# Mutating a helical minibinder against a DUF302 protein from Thermoprotei

A tyrosine on a β-strand, flanked by leucine, isoleucine and phenylalanine side chains, marks the binding site on this DUF302 domain-containing protein from Thermoprotei. It offers both an aromatic face for packing and a hydroxyl for hydrogen bonding. The starting design is a 68-residue minibinder with two helices. Every structure and binding outcome described here is predicted by computation, and none is measured.

Target sequence: MHTITCKWSSFEECESRLIESIESAGMRIFAVIDHSKNAEDVGLNLSKTKLYIFGNPSAGTLLMQRRREIGYDLPLRVLLWEEDGKVNILYKLPSEIAREYGLTNLDILNKMDTTLQKNNRKHNPLRIDIPHETLKIKEKH

Starting binder: PSPAEKEEARFQFALIEEQYQGAVFQFNLYLRLPGDSEEEEREYRRQLREYERQYREFRRQYEEFMRQ

Predicted starting complex, target first:
Amino acid sequence: MHTITCKWSSFEECESRLIESIESAGMRIFAVIDHSKNAEDVGLNLSKTKLYIFGNPSAGTLLMQRRREIGYDLPLRVLLWEEDGKVNILYKLPSEIAREYGLTNLDILNKMDTTLQKNNRKHNPLRIDIPHETLKIKEKH
Amino acid sequence: PSPAEKEEARFQFALIEEQYQGAVFQFNLYLRLPGDSEEEEREYRRQLREYERQYREFRRQYEEFMRQ
């Protein structure tokens, strides 16, 4: 699970950047839950808070066909909220969710590699289970 | 390859696709936030290019496997 602080000063700019980040990855936004509006509707105060529900339905379907229970944690979610003059973004990566359901690597891909008569590039194998330290992406906080 | 092997390959590639899209989302999010040094931005872009190269190679291998 990852939390970053959006460096833009407005909730709306951060929201725009988040939407671009989702769609540029080739994913769809299925729903947006406006928590602060829901709070207002019942007479309570909550600073701007939205939950974005997004993902790849074809990939998600194939995962659920193998392990239906992962559908409890799919599609992906990102929480965007304003607090103490900062805008925050909280999310899980698909690899983190898949690991929780035991949907990790990859014996068939090793078999595919051997079957396809791999060249000298076997010394540089693709990593399928990609924790963020493998990608060396620094969290912004 | 047997029908069972193809079904397993399809599932494994779905997992790779999810992981790839998640990683691209995370890179896009980091690259769209202001305040990173030019050196940090170059490193993030280098990592993204390497990851995309690996994904394309797996996709190519998967497509070849499924055509058999």

The binder's first helix makes most of the contacts. Its Phe25 sits among target Leu18, Ile22, Met27, Phe54 and Tyr91, and its Gln26 hydrogen-bonds to that tyrosine. Nearer the N-terminus, binder Phe11 and Leu15 cover target Leu63 and Leu103, while binder Glu8 forms a salt bridge with target Arg66.

Each candidate is made from, and compared with, the best design so far, called the template. All mutations are in the binder.

## F58Y

F58Y gives a better predicted binder and becomes the template. In the second helix, Phe58 packs against target Leu126 and Ile128, whereas Tyr58 lies against Ile128 and Ile130. The added hydroxyl has no evident hydrogen-bond partner. The benefit may instead come from a small adjustment in fit, since binder Gln21 gains a hydrogen bond to the backbone of target Ala25 and binder Leu29 reaches target Leu18.

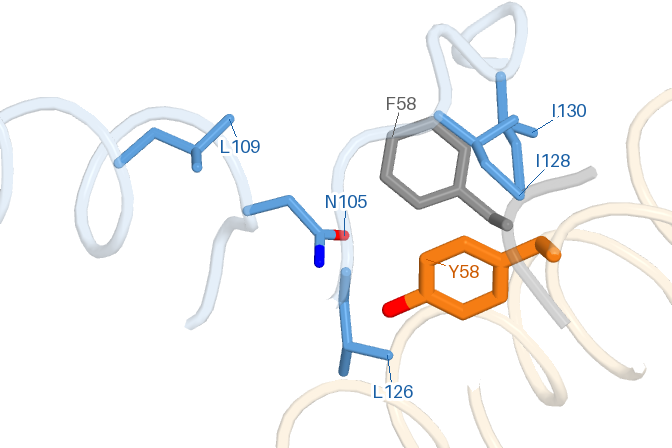
F58Y is shown near target Leu126, Ile128 and Ile130, with the old side chain in gray, the new one in orange and target residues in blue. Each close-up shows one of several predicted models, with close polar atoms joined by dashes; only those that persist from model to model count as bonds in the text.

## I16Y, F27L and P34L

With I16Y, F27L and P34L, the candidate is a far better predicted binder, and all three mutations are carried forward. In the first helix, Ile16 only grazes target Asn105, but the larger Tyr16 packs against target Ile130. Position 27 exchanges target Leu135 for Thr134 and Ile137. In the loop, Leu34 meets target Ile4 and Lys140, where proline touched Trp8 and hydrogen-bonded to Lys140.

The neighboring binder Leu33 also gains a backbone-to-backbone hydrogen bond with target Lys7. Removing proline's constraint may let the chain adopt this pairing, although no single mutation can be credited.

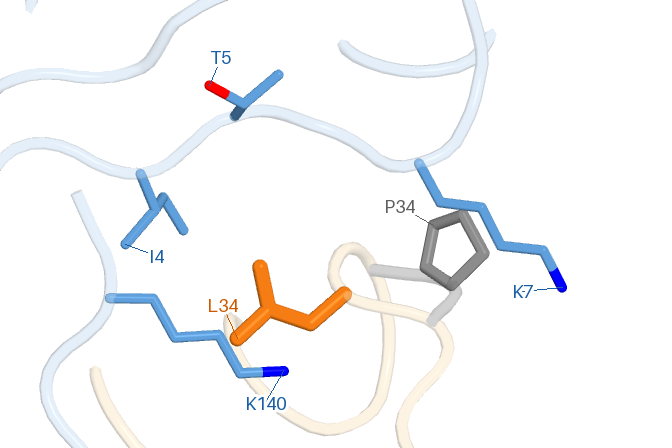
P34L is shown near target Ile4, Thr5, Lys7 and Lys140, with the old binder laid onto the new pose.

## L15M, Y30Q and L33F

Combining L15M, Y30Q and L33F makes a far poorer predicted binder, so the template stays. Met15 keeps most of the leucine's contacts but loses target Asn105. Gln30 gives up the tyrosine's packing on target Ile137 and Lys138 and its hydrogen bond to the Lys138 backbone. Phe33 touches more than leucine does, adding target Ile4, Cys14 and Leu18, while binder Leu34 loses Ile4. The ring may crowd this end of the site, but the three effects cannot be separated.

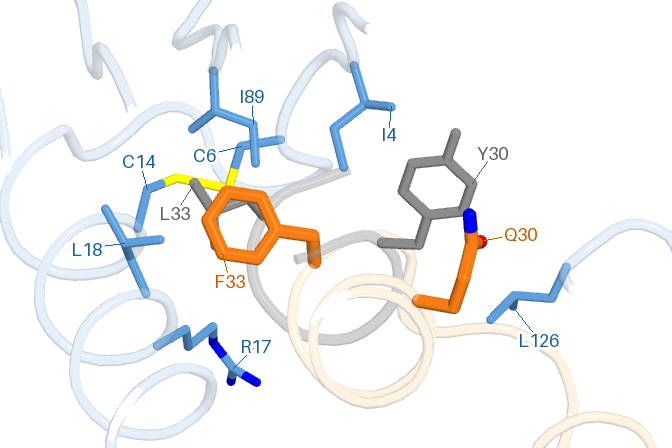
L33F and Y30Q are shown with target Ile4, Cys6, Cys14, Arg17, Leu18 and Ile89.

## Y51E

Y51E leaves the design neither a better nor a poorer predicted binder, and the template is unchanged. Tyr51, in the second helix, packs on target Pro131 and hydrogen-bonds to Thr134; glutamate only brushes them. These contacts with the target's C-terminal stretch apparently contribute little.

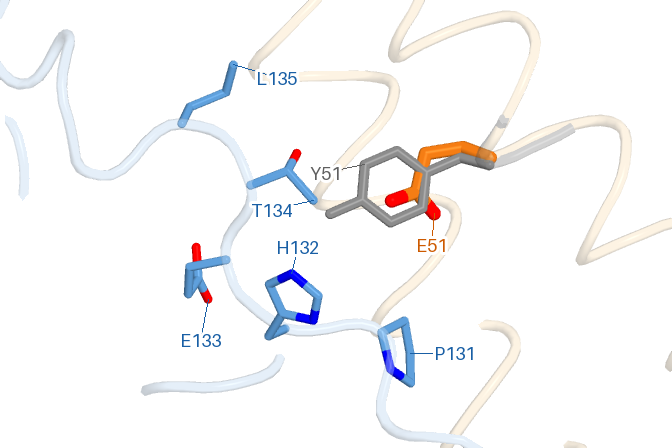
Y51E is shown beside target Pro131 through Leu135.

## Y30H, R32N and Y51E

A better predicted binder results from Y30H, R32N and Y51E together, and it becomes the template. Neither His30 nor Glu51 keeps a steady target contact. Near the end of the first helix, Arg32 forms a salt bridge with target Glu20 and a hydrogen bond with Ser24. Asn32 gives these up and hydrogen-bonds to target Ser21, retaining the backbone bond to Arg17. Farther away, binder Gln12 gains hydrogen bonds to the backbone of target Asn105 and Asp107.

A short amide may suit the nearby serine better than a long, flexible arginine. Because Y51E alone is neutral, the gain probably involves position 30, position 32 or both.

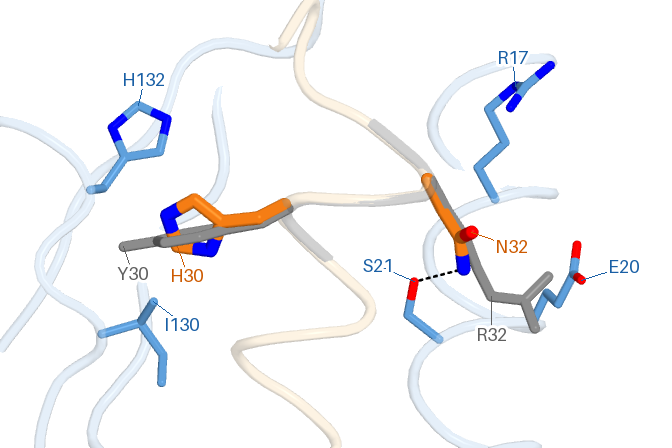
R32N and Y30H are shown with target Arg17, Glu20, Ser21, Ile130 and His132, with the old binder laid onto the new pose.

## L29E, L34M and E39D

The candidate carrying L29E, L34M and E39D is a poorer predicted binder and is set aside. Leu29, in the first helix, packs on target Ile4, Ser21 and Tyr91. Glu29 loses Ser21 and adds a hydrogen bond to Tyr91, which may not repay the cost of placing a charge against a largely nonpolar surface. Met34 keeps target Ile4 and adds Lys140, while position 39 has no steady contact in either form.

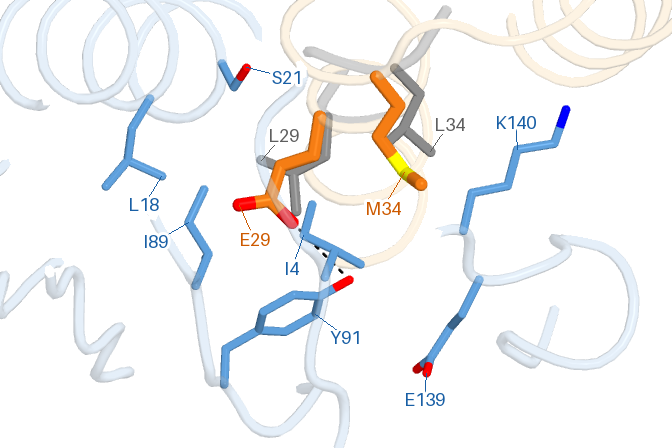
L29E and L34M are shown with target Ile4, Ser21, Tyr91 and Lys140.

## A14W

A14W alone yields a poorer predicted binder and is not kept. Ala14, in the first helix, fits against target Ala59 and Leu62. Tryptophan retains both and adds Ser58, but binder Arg10 loses target Leu62, and binder Gln12 loses its bonds to the backbone of target Asn105 and Asp107. The bulky ring probably disturbs a close approach that a methyl group allows.

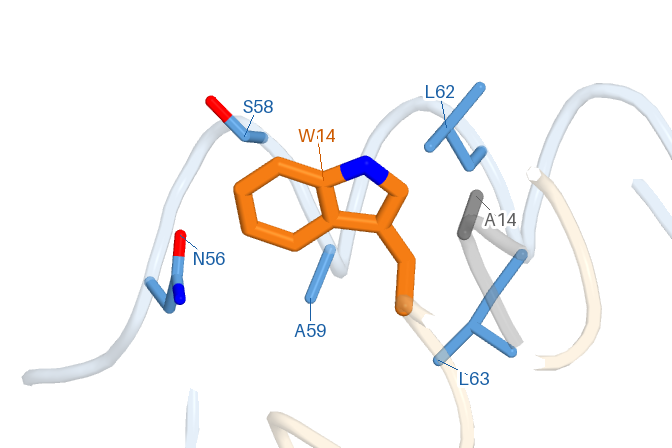
A14W is shown against target Ser58, Ala59 and Leu62.

## Q19M, L29K and Y62L

Q19M, L29K and Y62L produce a far poorer predicted binder, which is discarded. Met19 keeps the glutamine's contact with target Ser95 and extends to Ile130 and Pro131. Leu62 touches target Met112, as the tyrosine does. Lys29 behaves like Glu29, hydrogen-bonding to target Tyr91 and losing Ser21, and binder Phe25 no longer packs on Tyr91. Both charges at position 29 thus accompany a decline, suggesting a nonpolar preference, though neither is tested alone.

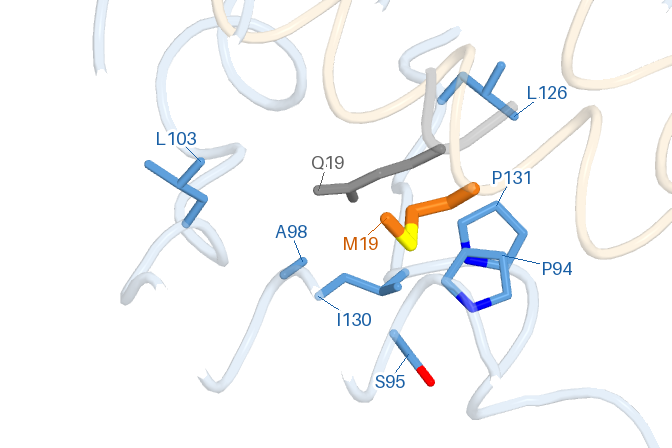
Q19M is shown with target Pro94, Ser95, Ile130 and Pro131.

## Q12F, L33E and Y58H

After Q12F, L33E and Y58H, the design is a poorer predicted binder, and the template stands. Gln12 hydrogen-bonds to the backbone of target Asn105, Asp107 and Ile108. Phenylalanine cannot do this and instead packs on Ile108, Leu109, Leu126 and Ile128. Glu33 keeps the leucine's contacts and adds target Cys14 and a hydrogen bond to the Leu18 backbone, but brings a charge among mostly nonpolar neighbors. Position 58 moves from target Leu109 to Ile128. The whole pose shifts, which further obscures the cause.

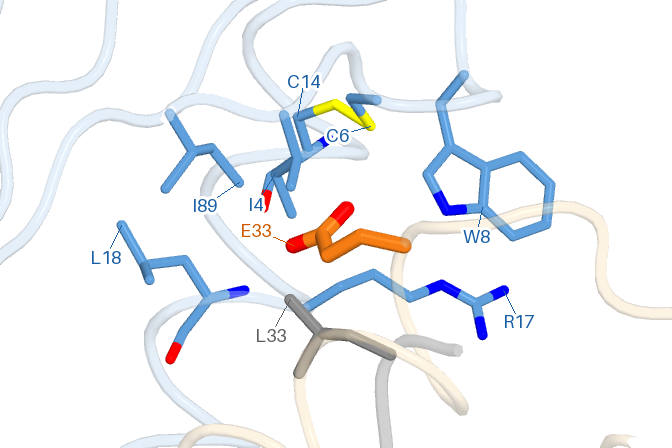
L33E is shown among target Cys6, Cys14, Arg17, Leu18 and Ile89.

## Q12W, Q26I and Y58L

The set Q12W, Q26I and Y58L gives a far poorer predicted binder and is dropped. Trp12 replaces the glutamine's hydrogen-bond network with packing on target Met112. Ile26 packs on target Tyr91, Leu93 and Ile137 but cannot hydrogen-bond to the tyrosine. Leu58 leaves target Leu109 for Ile128, and the pose again shifts. Nonpolar packing appears to be a weak substitute for the glutamines' directional bonds, although position 58 may also contribute.

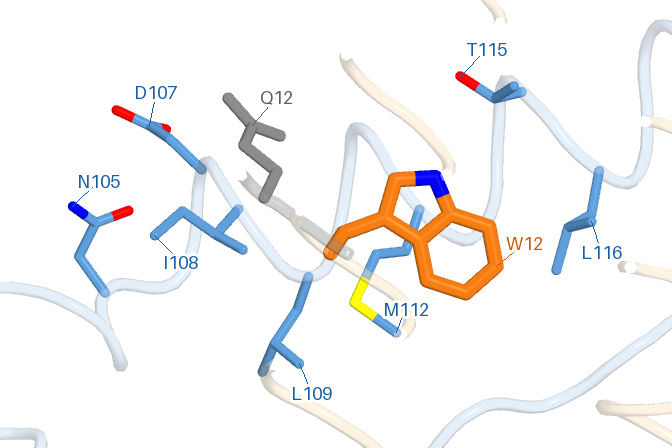
Q12W is shown near target Asn105, Asp107, Ile108 and Met112.

## F11N, Q19T and Q21Y

With F11N, Q19T and Q21Y, the candidate is a poorer predicted binder and does not replace the template. All three weaken first-helix contacts. Phe11 covers target Leu63, Arg66 and Leu103, while Asn11 scarcely reaches Leu62 and Arg66. Thr19 largely withdraws from target Ser95. Tyr21 keeps target Met27 and the hydrogen bond to Asn56, but loses the glutamine's bonds to the Ala25 and Gly26 backbone. Any of these losses could account for the result.

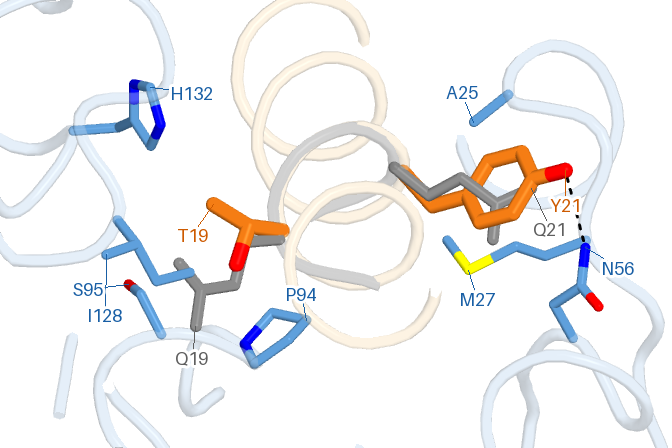
Q21Y and Q19T are shown with target Ala25, Met27, Asn56, Pro94 and Ser95.

## A9N, Y44H and F65L

A9N, Y44H and F65L make a comparable predicted binder and are not adopted. Asn9 packs on target Ile108, which alanine only skims. In the second helix, position 44 has no steady contact before or after, and position 65 trades target Met112 for Ile108. Binder Tyr58 picks up Met112, so the packing at this edge seems to be redistributed with little net effect.

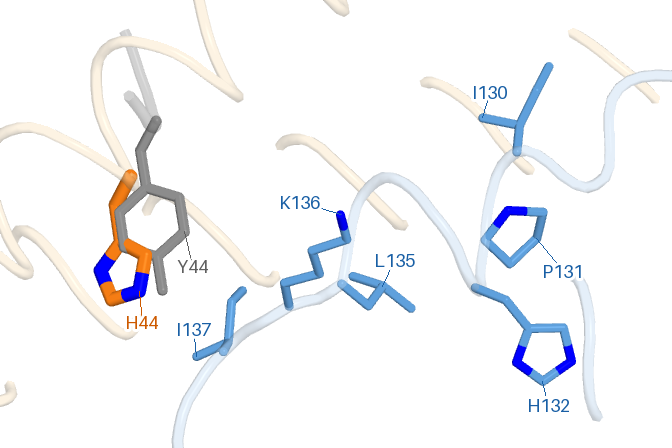
Y44H is shown with target Ile130, Pro131, His132, Leu135, Lys136 and Ile137.

## R10Y, L34F and E51K

A far poorer predicted binder follows from R10Y, L34F and E51K, and the template is retained. Tyr10 packs on target Leu62, as arginine does. Phe34 leaves the leucine's partner, target Ile4, for Thr5 and Lys140. Lys51 makes only glancing contact with target Pro131 and Leu135, where glutamate has none that is steady. The pose shifts, separating binder Phe11 from target Leu103 and binder Glu8 from target Ile108. The contacts do not reveal which mutation drives this.

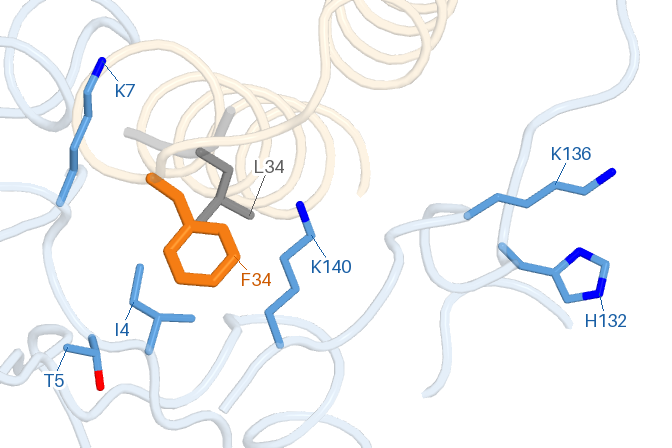
L34F is shown near target Ile4, Thr5, Lys7 and Lys140.

## E18A, Q54E and E57Y

The candidate with E18A, Q54E and E57Y is about as good a predicted binder as the template, which stays in place. Ala18 largely gives up the glutamate's packing on target Ala59 and Leu63. In the second helix, position 54 remains marginal, and Tyr57 gains a hydrogen bond to target Asp113 where glutamate has no steady partner. Binder Gln12 loses part of its network. The changes may be individually minor or may offset one another.

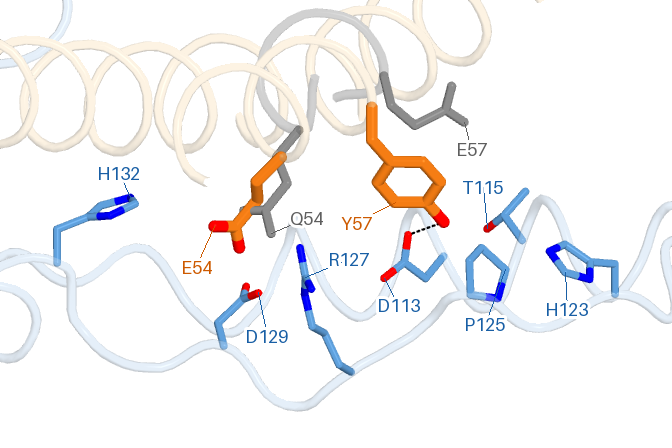
E57Y and Q54E are shown with target Asp113, Pro125, Arg127 and His132.

## L33G

L33G by itself makes a poorer predicted binder and is rejected. The backbone hydrogen bond to target Lys7 survives, but the side-chain packing on Cys6, Arg17 and Ile89 disappears. Binder Leu34 takes up Cys6 and Ile89, evidently without compensating. Glycine also favors helices less than leucine does. Together with the phenylalanine and glutamate candidates, this points to a medium-sized aliphatic side chain here.

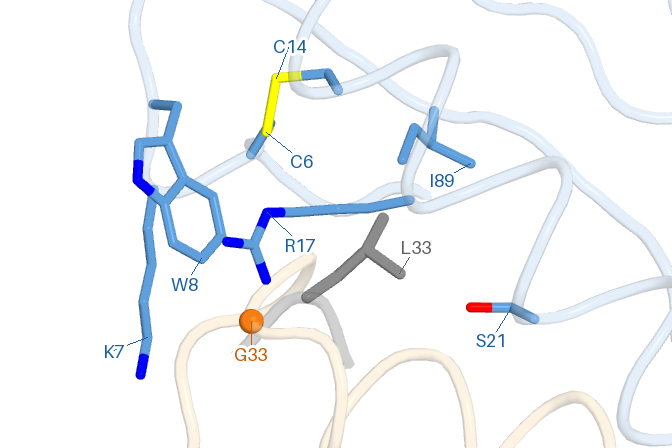
L33G is shown with target Cys6, Lys7, Arg17 and Ile89.

## Q26V

Q26V results in a poorer predicted binder, so glutamine remains. Valine packs on target Tyr91 but loses the hydrogen bond to it and the contact with Leu93. Binder Gln12 also loses part of its hold on the target. As with isoleucine, a β-branched nonpolar residue seems a poor replacement for an amide that can reach the tyrosine hydroxyl.

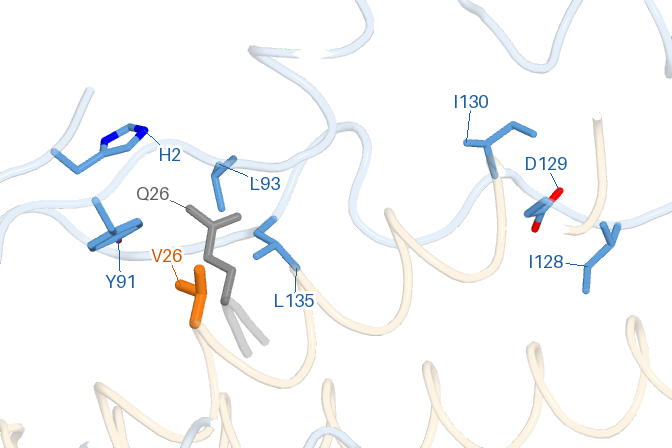
Q26V is shown beside target Tyr91 and Leu93.

## E39Q

With E39Q, the design is an essentially equivalent predicted binder, and the mutation is not kept. Neither side chain at this second-helix position contacts the target steadily. A few polar contacts change elsewhere, including a new salt bridge from binder Glu5 to target Lys111, without a net effect.

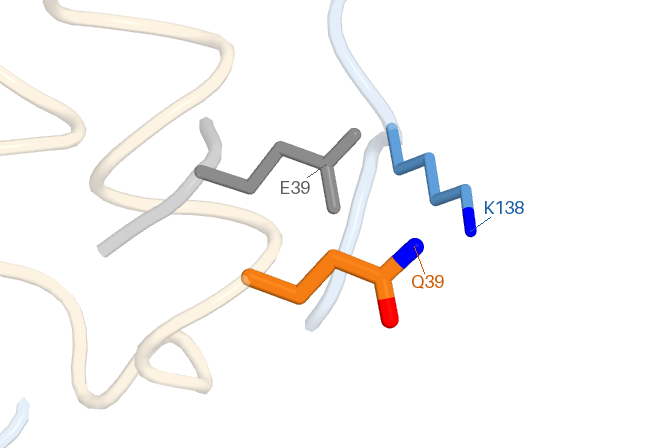
E39Q is shown with target Lys138.

## The final design and what the target favors

The best design is the template established by Y30H, R32N and Y51E, which also carries F58Y, I16Y, F27L and P34L. It is a far better predicted binder than the start, and its interface is modelled with confidence.

Final binder: PSPAEKEEARFQFALYEEQYQGAVFQLNLHLNLLGDSEEEEREYRRQLREEERQYREYRRQYEEFMRQ

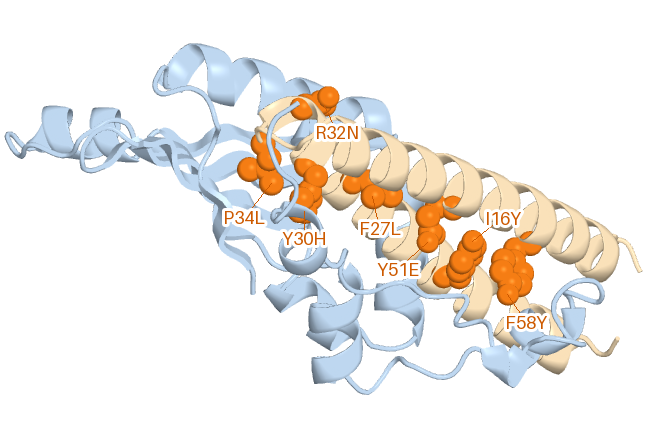
The whole final complex is shown with the target in pale blue, the binder in pale orange and the side chains that differ from the start as orange spheres.

The predictions favor an interface carried by the binder's first helix. Phe25 fills the hydrophobic center near target Tyr91, although it is never mutated. Beside it, the favored residues are leucine at binder positions 29 and 33 and glutamine at 26, which hydrogen-bonds to the tyrosine. Binder Phe11 and Leu15 cover target Leu63 and Leu103, with a small side chain favored at position 14.

Amides suit the polar borders: binder Gln12 against the target backbone from Asn105 to Ile108, Gln21 against target Ala25, Gly26 and Asn56, and Asn28 and Asn32 against target Ser21. Binder Leu34 covers target Ile4, while Tyr16 and Tyr58 end up against target Leu109. Second-helix positions 39 and 44 appear tolerant, and position 51 does not need its tyrosine.

The clearest changes to avoid, each tested alone, are tryptophan at binder position 14, valine at 26 and glycine at 33. Combined mutations also argue, less firmly, against aromatics at 12, 33 or 34 and charges at 29 or 33. On this target, the predictions favor side chains of fitting size and polarity over those that merely touch more of the surface.